Researcher: The target is a bacterial guanylate kinase: MGKSGKLVVISGPSGAGKSTIVAEVLRRTGAAFSVSATTRKPRPGEQDGREYRFVDRAAFERMIDAGELLEWAEVFGQYYGTPAGPVREALAAGRTVVLDIDVQGGLQVHRAMPDATFVLIVPPSAETLSGRLRGRGTESPESIARRLAQARKEIETAQESGVYNDTIINDDLETAIRNVVRIVNRE

The starting design is an 89-residue minibinder: SRERERREARRRAGALLEAAFGYAAYVATLKLKQARTREEREALLRKLRRQLEELAELMREHEVDDPELLERMEAFFARFEERVRRARR

Structure prediction before any mutation:
């Protein structure tokens, strides 16, 4: 019978360049992107099924109870999650699917689909510290320190889980994109 | 008030520099695990040296007096250098 498609989960902390990498990977590989479900209201110009699948809280909770989500989280009072149906349909059709989710979401996906490929994008070392210490930019040194510590903890969680077997350190954006494309196309 | 502001600025810089060291050290360790050749490991060692020298310079520039942080940076570098030297290929 025909080969099933491949699920690729891409995670990484803020500042890793993940959004740019994912966009380029989708363009170069033709992989499907999963539209997340959310309980937040659409913003002007957003359309249901395009940016998100917009559902109310009761509907989202029914999706949780019915096991219809590969992963979900509550973020600032709103639910976000990955509907399982569209992902499974794309995989059954032989397509590669890319998820752009945080590490905790990736751990949930691994429990549901342990054969997926899990890629962690790691930001480079903090090259711009001198500008931040000299007062350039809008973010305080304390806020930057907290972000660095949080990024380290997220990376540690991913590494210690044993789930993220492909780790890409984004020292050079084009190199990082090529490495992820290679992983996506790997048999 | 100016003295308080300078002390607060030094405290903020110190916190950032300590977090930056912790992150840089962690990333260097990850890269070392991925390195496949002596050339790659030696390039990592040179990069780490430059990063730690920059952090030490920023500590001086911003008047961060933290000898314990400097000792941790030096100890980390020494251990990293030893791991690079001991690697077979």
């Amino acid at each position: 019978m025909g080969k099933s498609g491949k699920l690729v989960v891409i995670s990484g902390p803020s500042g890793a360049g993940k959004s740019t990498i994912v966009a380029e990977v989708l363009r170069r590989t033709g992989a499907a992107f999963s539209v997340s479900a959310t309980t937040r209201k659409p913003r002007p110009g957003e359309q249901d099924g395009r940016e998100y699948r917009f559902v109310d809280r009761a509907a989202f909770e029914r999706m949780i109870d019915a096991g219809e989500l590969l992963e979900w989280a509550e973020v600032f009072g709103q639910y976000y999650g990955t509907p399982a149906g569209p992902v499974r349909e794309a995989l059954a059709a032989g397509r590669t699917v890319v998820l752009d989710i945080d590490v905790q979401g990736g751990l949930q996906v691994h429990r549901a689909m342990p054969d997926a490929t899990f890629v962690l994008i790691v930001p480079p070392s903090a090259e711009t510290l001198s500008g931040r210490l000299r007062g350039r930019g809008t973010e305080s040194p304390e806020s930057i320190a907290r972000r660095l510590a949080q990024a380290r903890k997220e990376i540690e969680t991913a590494q210690e889980s044993g789930v993220y077997n492909d780790t890409i350190i984004n020292d050079d954006l084009e190199t990082a994109i090529r490495n992820v494309v290679r992983i996506v196309n790997r048999e | 008030s100016r003295e308080r502001e300078r002390r607060e600025a030094r405290r903020r810089a110190g916190a950032l520099l300590e977090a930056a060291f912790g992150y840089a050290a962690y990333v260097a360790t990850l890269k070392l695990k991925q390195a496949r050749t002596r050339e790659e490991r030696e390039a990592l060692l040179r990069k780490l040296r430059r990063q730690l020298e920059e952090l030490a310079e920023l500590m001086r520039e911003h008047e961060v007096d933290d000898p314990e942080l400097l000792e941790r940076m030096e100890a980390f570098f020494a251990r990293f250098e030893e791991r690079v030297r001991r690697a077979r290929r």

How does it sit?

Modeller: Every structure and outcome here is a computed prediction, not a measurement. The binder's first helix lays Leu16, Ala19, Tyr23, Tyr26 and Leu30 along a largely hydrophobic strip that includes target Leu129, Leu133, Leu148, Ile155 and Val122. Its second helix meets target Ser125, Ser130 and Leu133. Salt bridges to target Glu142, Arg134 and Asp171 line the edges.

Researcher: Binder Ala19 rests on target Ala145 and Leu148, while Ala20 grazes target Leu129 and Leu148. Is A19E+A20E likely to gain or lose affinity?

Modeller: It is predicted to lose a great deal, and no reliable bound arrangement emerges. Two carboxylates are probably too large and too costly to bury against these leucines.

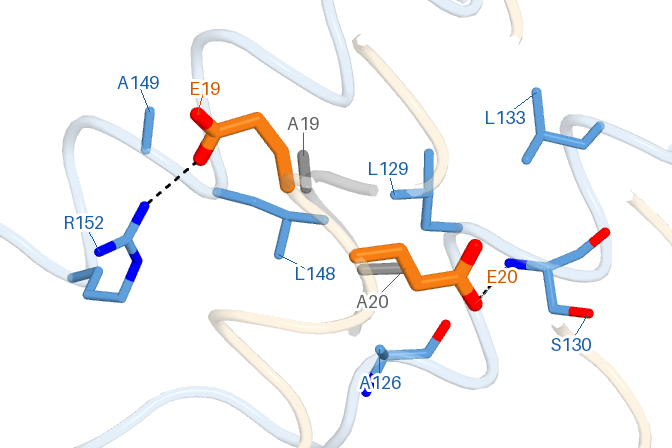
A19E+A20E is shown near target Leu129 and Leu148, with old side chains gray, new ones orange and target residues blue. The close-ups each come from a single predicted structure, whose polar contacts are dashed; a bond that most other predictions lack is treated as absent in the text.

Researcher: Binder Leu16 contacts target Leu129, Leu133, Pro141 and Ile144. Binder Tyr23 lies against target Pro123, Ser125, Leu148, Arg152 and Ile155, hydrogen-bonding to the proline's backbone. Is binding lower or higher after L16W+Y23I?

Modeller: Much lower in the prediction, with no dependable placement. Tryptophan may overfill its site, and isoleucine lacks tyrosine's reach and hydroxyl. Either swap could be responsible.

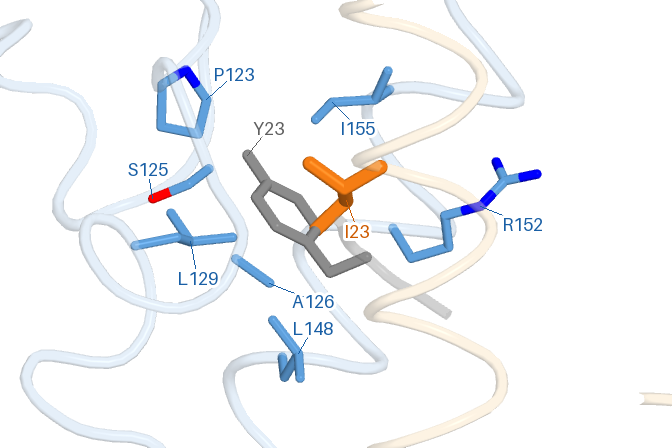
Y23I is shown with target Pro123, Leu148 and Ile155.

Researcher: Binder Gln51 hydrogen-bonds to target Ser125. Does Q51E make it bind better?

Modeller: No, predicted binding is worse. Glutamate keeps that bond and binder Glu54 gains one to target Ser130, but binder Ala19 loses its packing against target Leu148. A charge here may be harder to strip of water than the neutral amide.

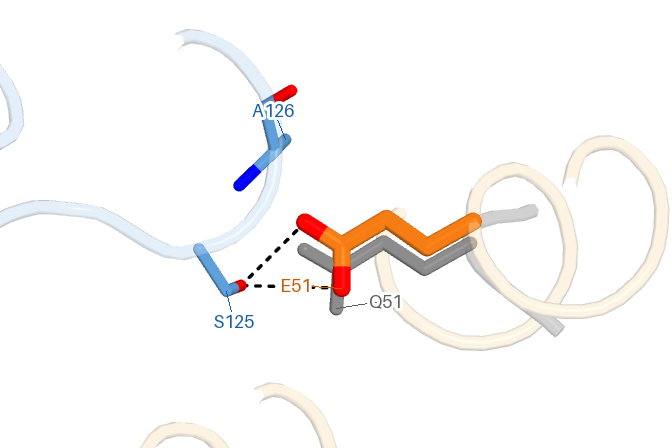
Q51E is shown beside target Ser125 and Ala126.

Researcher: A20I+Y23W replaces the binder alanine skimming target Leu129 and the tyrosine bonded to target Pro123. Does it improve binding, or is it a liability?

Modeller: It's a large predicted liability. Ile20 packs against target Ala126 and Leu129. Trp23 bonds to the backbone of target Pro124 instead, gaining target Ala151 but leaving Arg152 and Ile155. Binder Tyr26 and Leu30 lose target Glu156 and Gln159 respectively, suggesting that the added bulk shifts the helix.

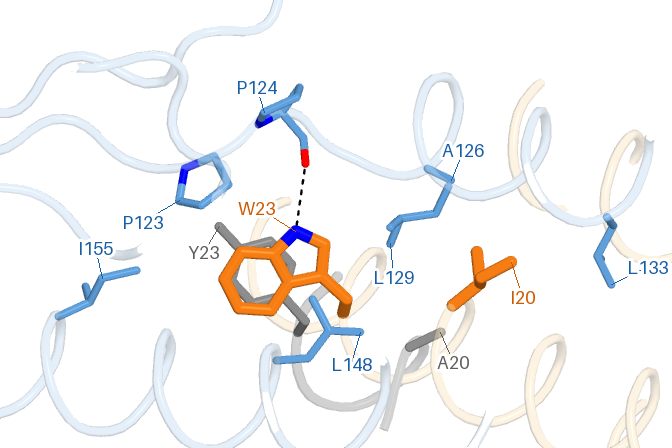
A20I+Y23W is shown with target Pro123, Pro124, Ala126 and Leu129.

Researcher: Binder Leu30 sits against target Val122 and Gln159. Is binding enhanced by the L30V variant?

Modeller: No, it is predicted to be greatly diminished, and the binder's placement becomes uncertain. Valine is still hydrophobic, but it is shorter and branches next to the backbone, so it probably fits both the site and the helix less well.

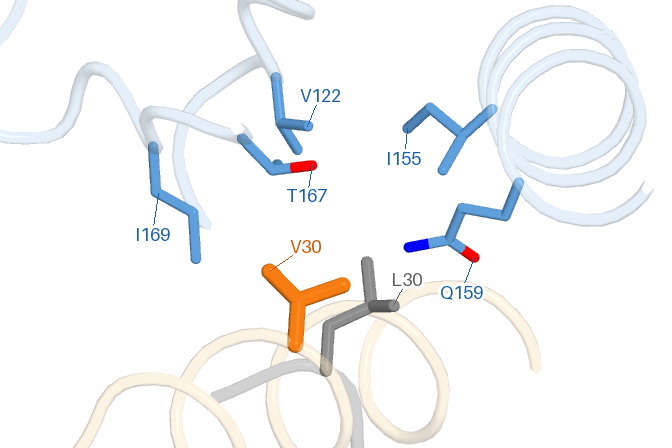
L30V is shown near target Val122 and Gln159.

Researcher: Binder Arg12 touches target Pro141 and forms a salt bridge with target Glu142. Is R12V+L30S, which also replaces the leucine on target Val122, likely to gain or lose affinity?

Modeller: A large loss is expected, with no convincing complex. Valine cannot form the salt bridge and serine offers little hydrophobic surface, though their separate costs are unknown.

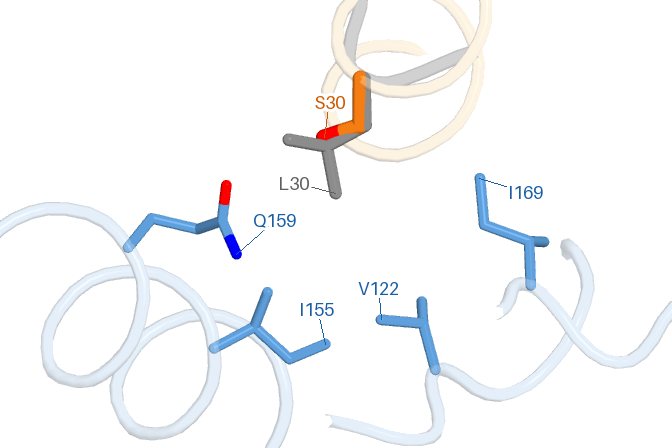
L30S is laid onto the earlier design's pose, near target Val122 and Gln159.

Researcher: Binder Ala13 only brushes target Leu133. Is binding lower or higher after A13V+L30I, again replacing the leucine against target Val122 and Gln159?

Modeller: Modelled binding is far lower. Val13 settles on target Leu133, but binder Leu17 loses that contact. Ile30 merely grazes target Ile155, Thr167 and Ile169. Since isoleucine matches leucine in size, shape seems to matter here, although Val13 may share the blame.

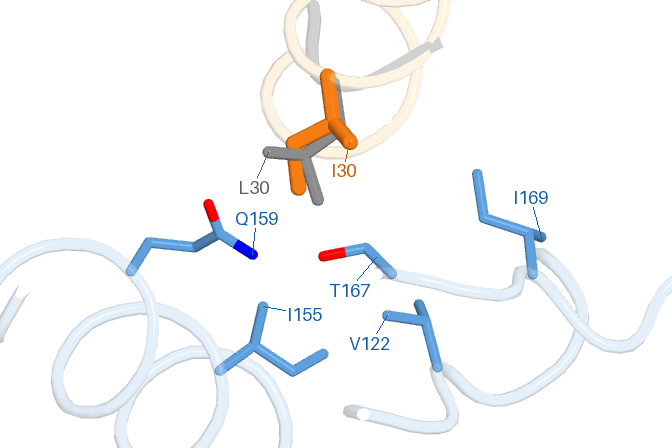
L30I is shown among target Val122, Ile155, Thr167 and Ile169.

Researcher: Binder Val27 lightly touches target Val122, Pro123, Ser125 and Ile169, while binder Glu54 has no lasting target contact. Does V27W+E54T make it bind better?

Modeller: No, it is predicted to bind far worse, without a trustworthy docking. Valine's light contacts may mark a confined space that cannot take tryptophan, but that swap isn't isolated.

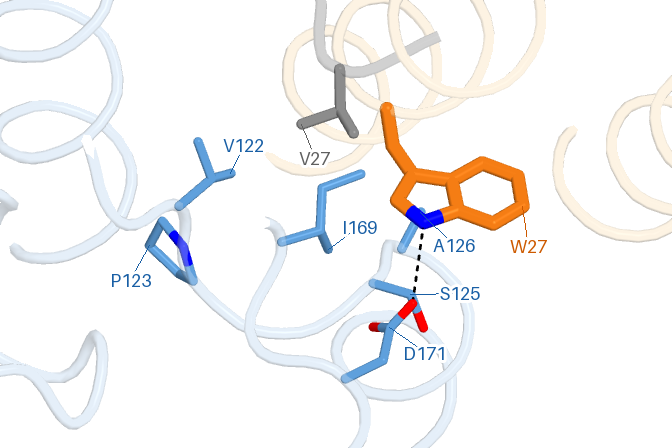
V27W is shown with target Val122, Pro123, Ser125 and Ile169.

Researcher: Binder Gly22 skims target Arg152, and binder Ala19 lies on target Ala145 and Leu148. Is A19Y+G22E an improvement or a liability?

Modeller: A severe liability in the prediction, leaving no clear binding mode. These small residues probably let the binder and target helices approach closely, and larger ones could hold them apart.

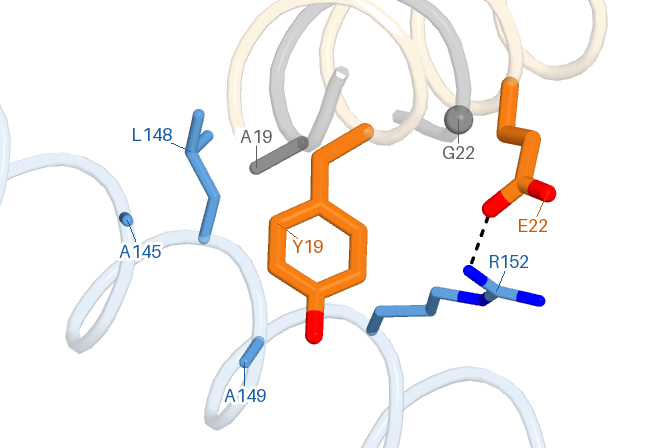
A19Y+G22E is shown near target Ala145, Leu148 and Arg152.

Researcher: Binder Lys31 leans on target Ile169 and pairs with target Asp171. Does K31A enhance binding?

Modeller: No, predicted binding is essentially unaltered. Alanine loses the salt bridge and hardly reaches Ile169. Lysine's ion pair may be worth little because water competes for both charges. The starting design remains the parent sequence.

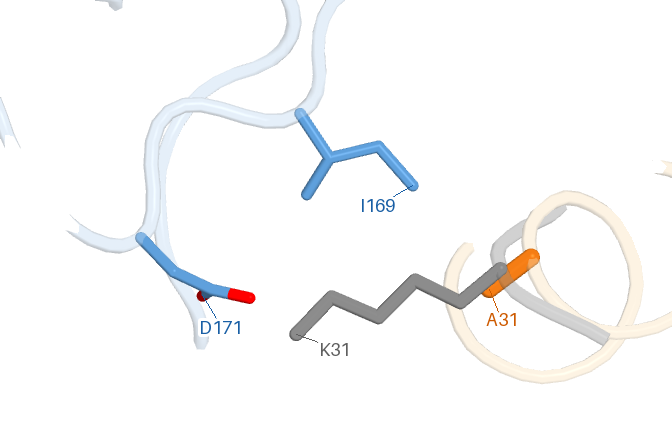
K31A is shown beside target Ile169 and Asp171.

Researcher: Binder Ala24 grazes target Ser125, and binder Leu58 rests on target Ser130 and Leu133. Is A24L+L58R likely to gain or lose affinity?

Modeller: It is predicted to lose affinity. Leu24 still only grazes Ser125. Arg58 keeps Leu133 but brings a positive charge near target Arg134, whose salt bridge moves from binder Glu61 to Glu54. Binder Gln51 gains target Ala126, while binder Ala19 and His62 lose target Leu148 and Leu133 respectively. Repulsion plausibly unsettles this edge.

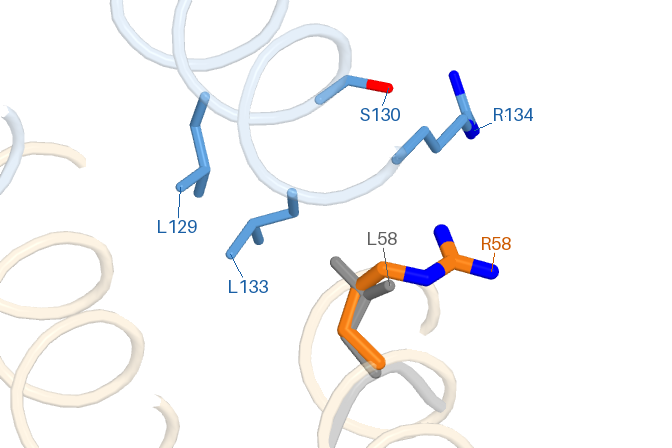
L58R is shown with target Ser130, Leu133 and Arg134.

Researcher: K31R+A56R changes the binder lysine on target Ile169 and Asp171, plus an alanine with no steady target partner. Is binding lower or higher?

Modeller: Much higher in the prediction, and this becomes the parent sequence. Arg31 keeps the same packing and salt bridge, and Arg56 makes no lasting target contact, so these contacts don't explain the gain. Arginine might pair better with aspartate, or Arg56 might stabilize the binder's helix. Neither swap can take sole credit.

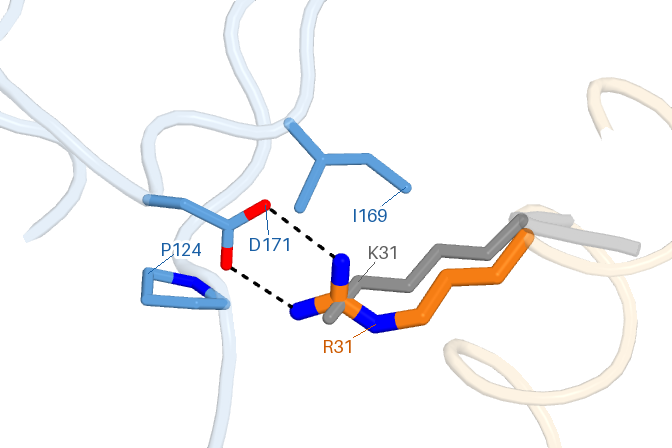
K31R is shown with target Pro124, Ile169 and Asp171.

Researcher: Binder Glu61 forms a salt bridge with target Arg134. Does E61D make the new parent sequence bind better?

Modeller: No, computed binding stays about the same, so Glu61 stays. The shorter aspartate loses the bridge, suggesting that this peripheral pair contributes little.

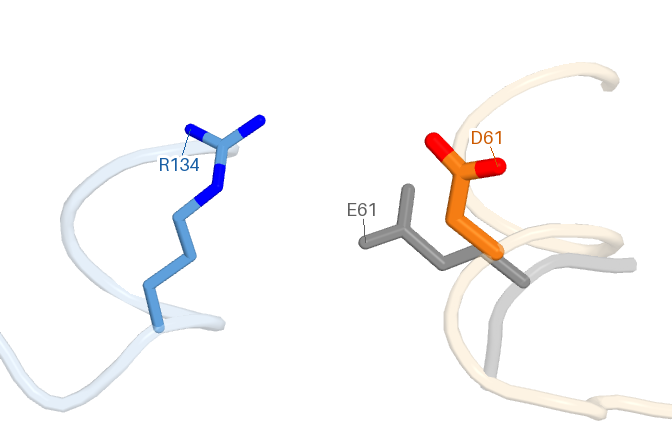
E61D is shown with target Arg134.

Researcher: Binder Ala20 now packs against target Leu129, with binder Ala19 still on target Ala145 and Leu148. Does A19Q+A20Q improve binding, or is it a liability?

Modeller: It's a major predicted liability, with no credible bound position. Neutral glutamines fare badly just as glutamates do, so size or polarity, beyond charge alone, is the likely problem.

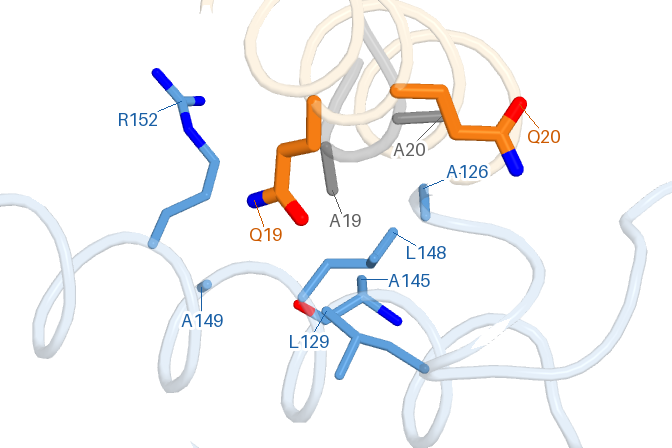
A19Q+A20Q is shown near target Leu129, Ala145 and Leu148.

Researcher: Binder Tyr26 lies across target Arg152, Ile155 and Glu156, and binder Gln34 hydrogen-bonds to the backbone of target Thr167. Is binding enhanced by Y26H+Q34N?

Modeller: No, predicted binding is diminished. His26 keeps those neighbours and adds a hydrogen bond to target Gln159, but the shorter Asn34 scarcely reaches Thr167. The lost backbone bond, histidine's polarity, or both may outweigh the new bond.

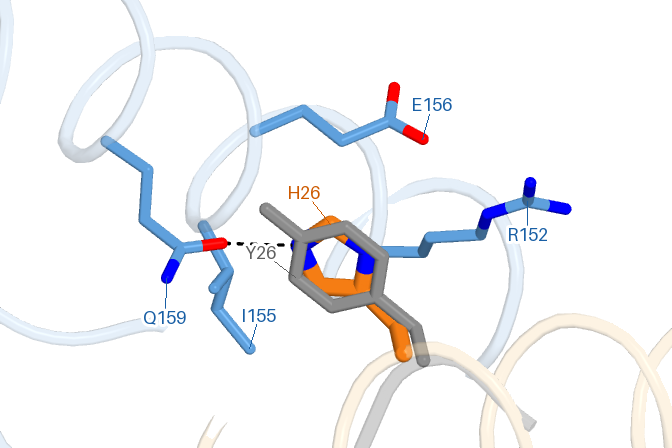
Y26H is shown with target Arg152, Ile155, Glu156 and Gln159.

Researcher: Is Y26L alone, at that same site on target Arg152, Ile155 and Glu156, likely to gain or lose affinity?

Modeller: It is predicted to gain, and the swap is kept. Leu26 touches the same residues, so the reason is uncertain. Leucine favors helices and may fit more snugly against Ile155 and the nonpolar stems of the charged side chains.

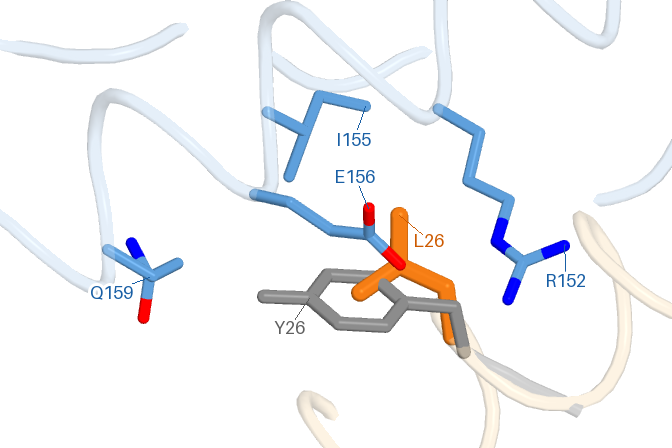
Y26L is shown with target Arg152, Ile155 and Glu156.

Researcher: Which design is best overall?

Modeller: The one carrying Y26L+K31R+A56R, which has a confidently modelled interface and is predicted to bind far better than the start: SRERERREARRRAGALLEAAFGYAALVATLRLKQARTREEREALLRKLRRQLEELRELMREHEVDDPELLERMEAFFARFEERVRRARR

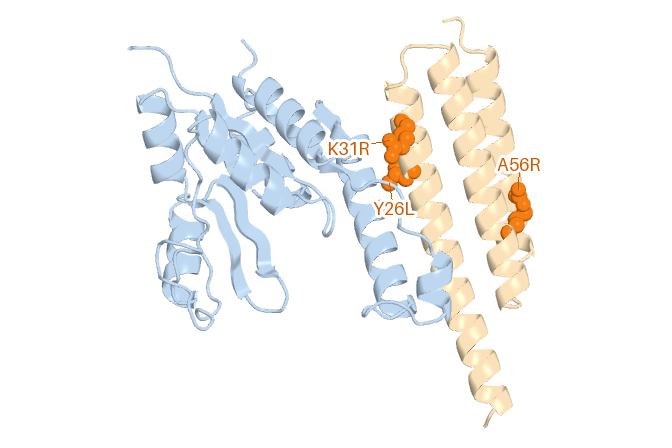
The whole final complex is shown with the target pale blue, the binder pale orange and the side chains that differ from the start as orange spheres.

Researcher: What does this target want from a binder?

Modeller: The predictions favor a closely fitted helix along the hydrophobic strip, with leucine at binder positions 26 and 30, and neutral Gln51 facing target Ser125 from the second helix. Paired swaps suggest, less directly, keeping binder Leu16 and Leu58 on target Leu133, Tyr23 and Gln34 for their bonds to the target backbone, and small side chains at binder positions 19, 20, 22 and 27. Arginines at 31 and 56 are favored together, although removing an edge salt bridge from binder Lys31 or Glu61 costs little.

The predictions argue against bulky or polar replacements for the close-packed alanines, shorter or beta-branched residues at binder position 30, a negative charge at 51, and probably a positive charge beside target Arg134.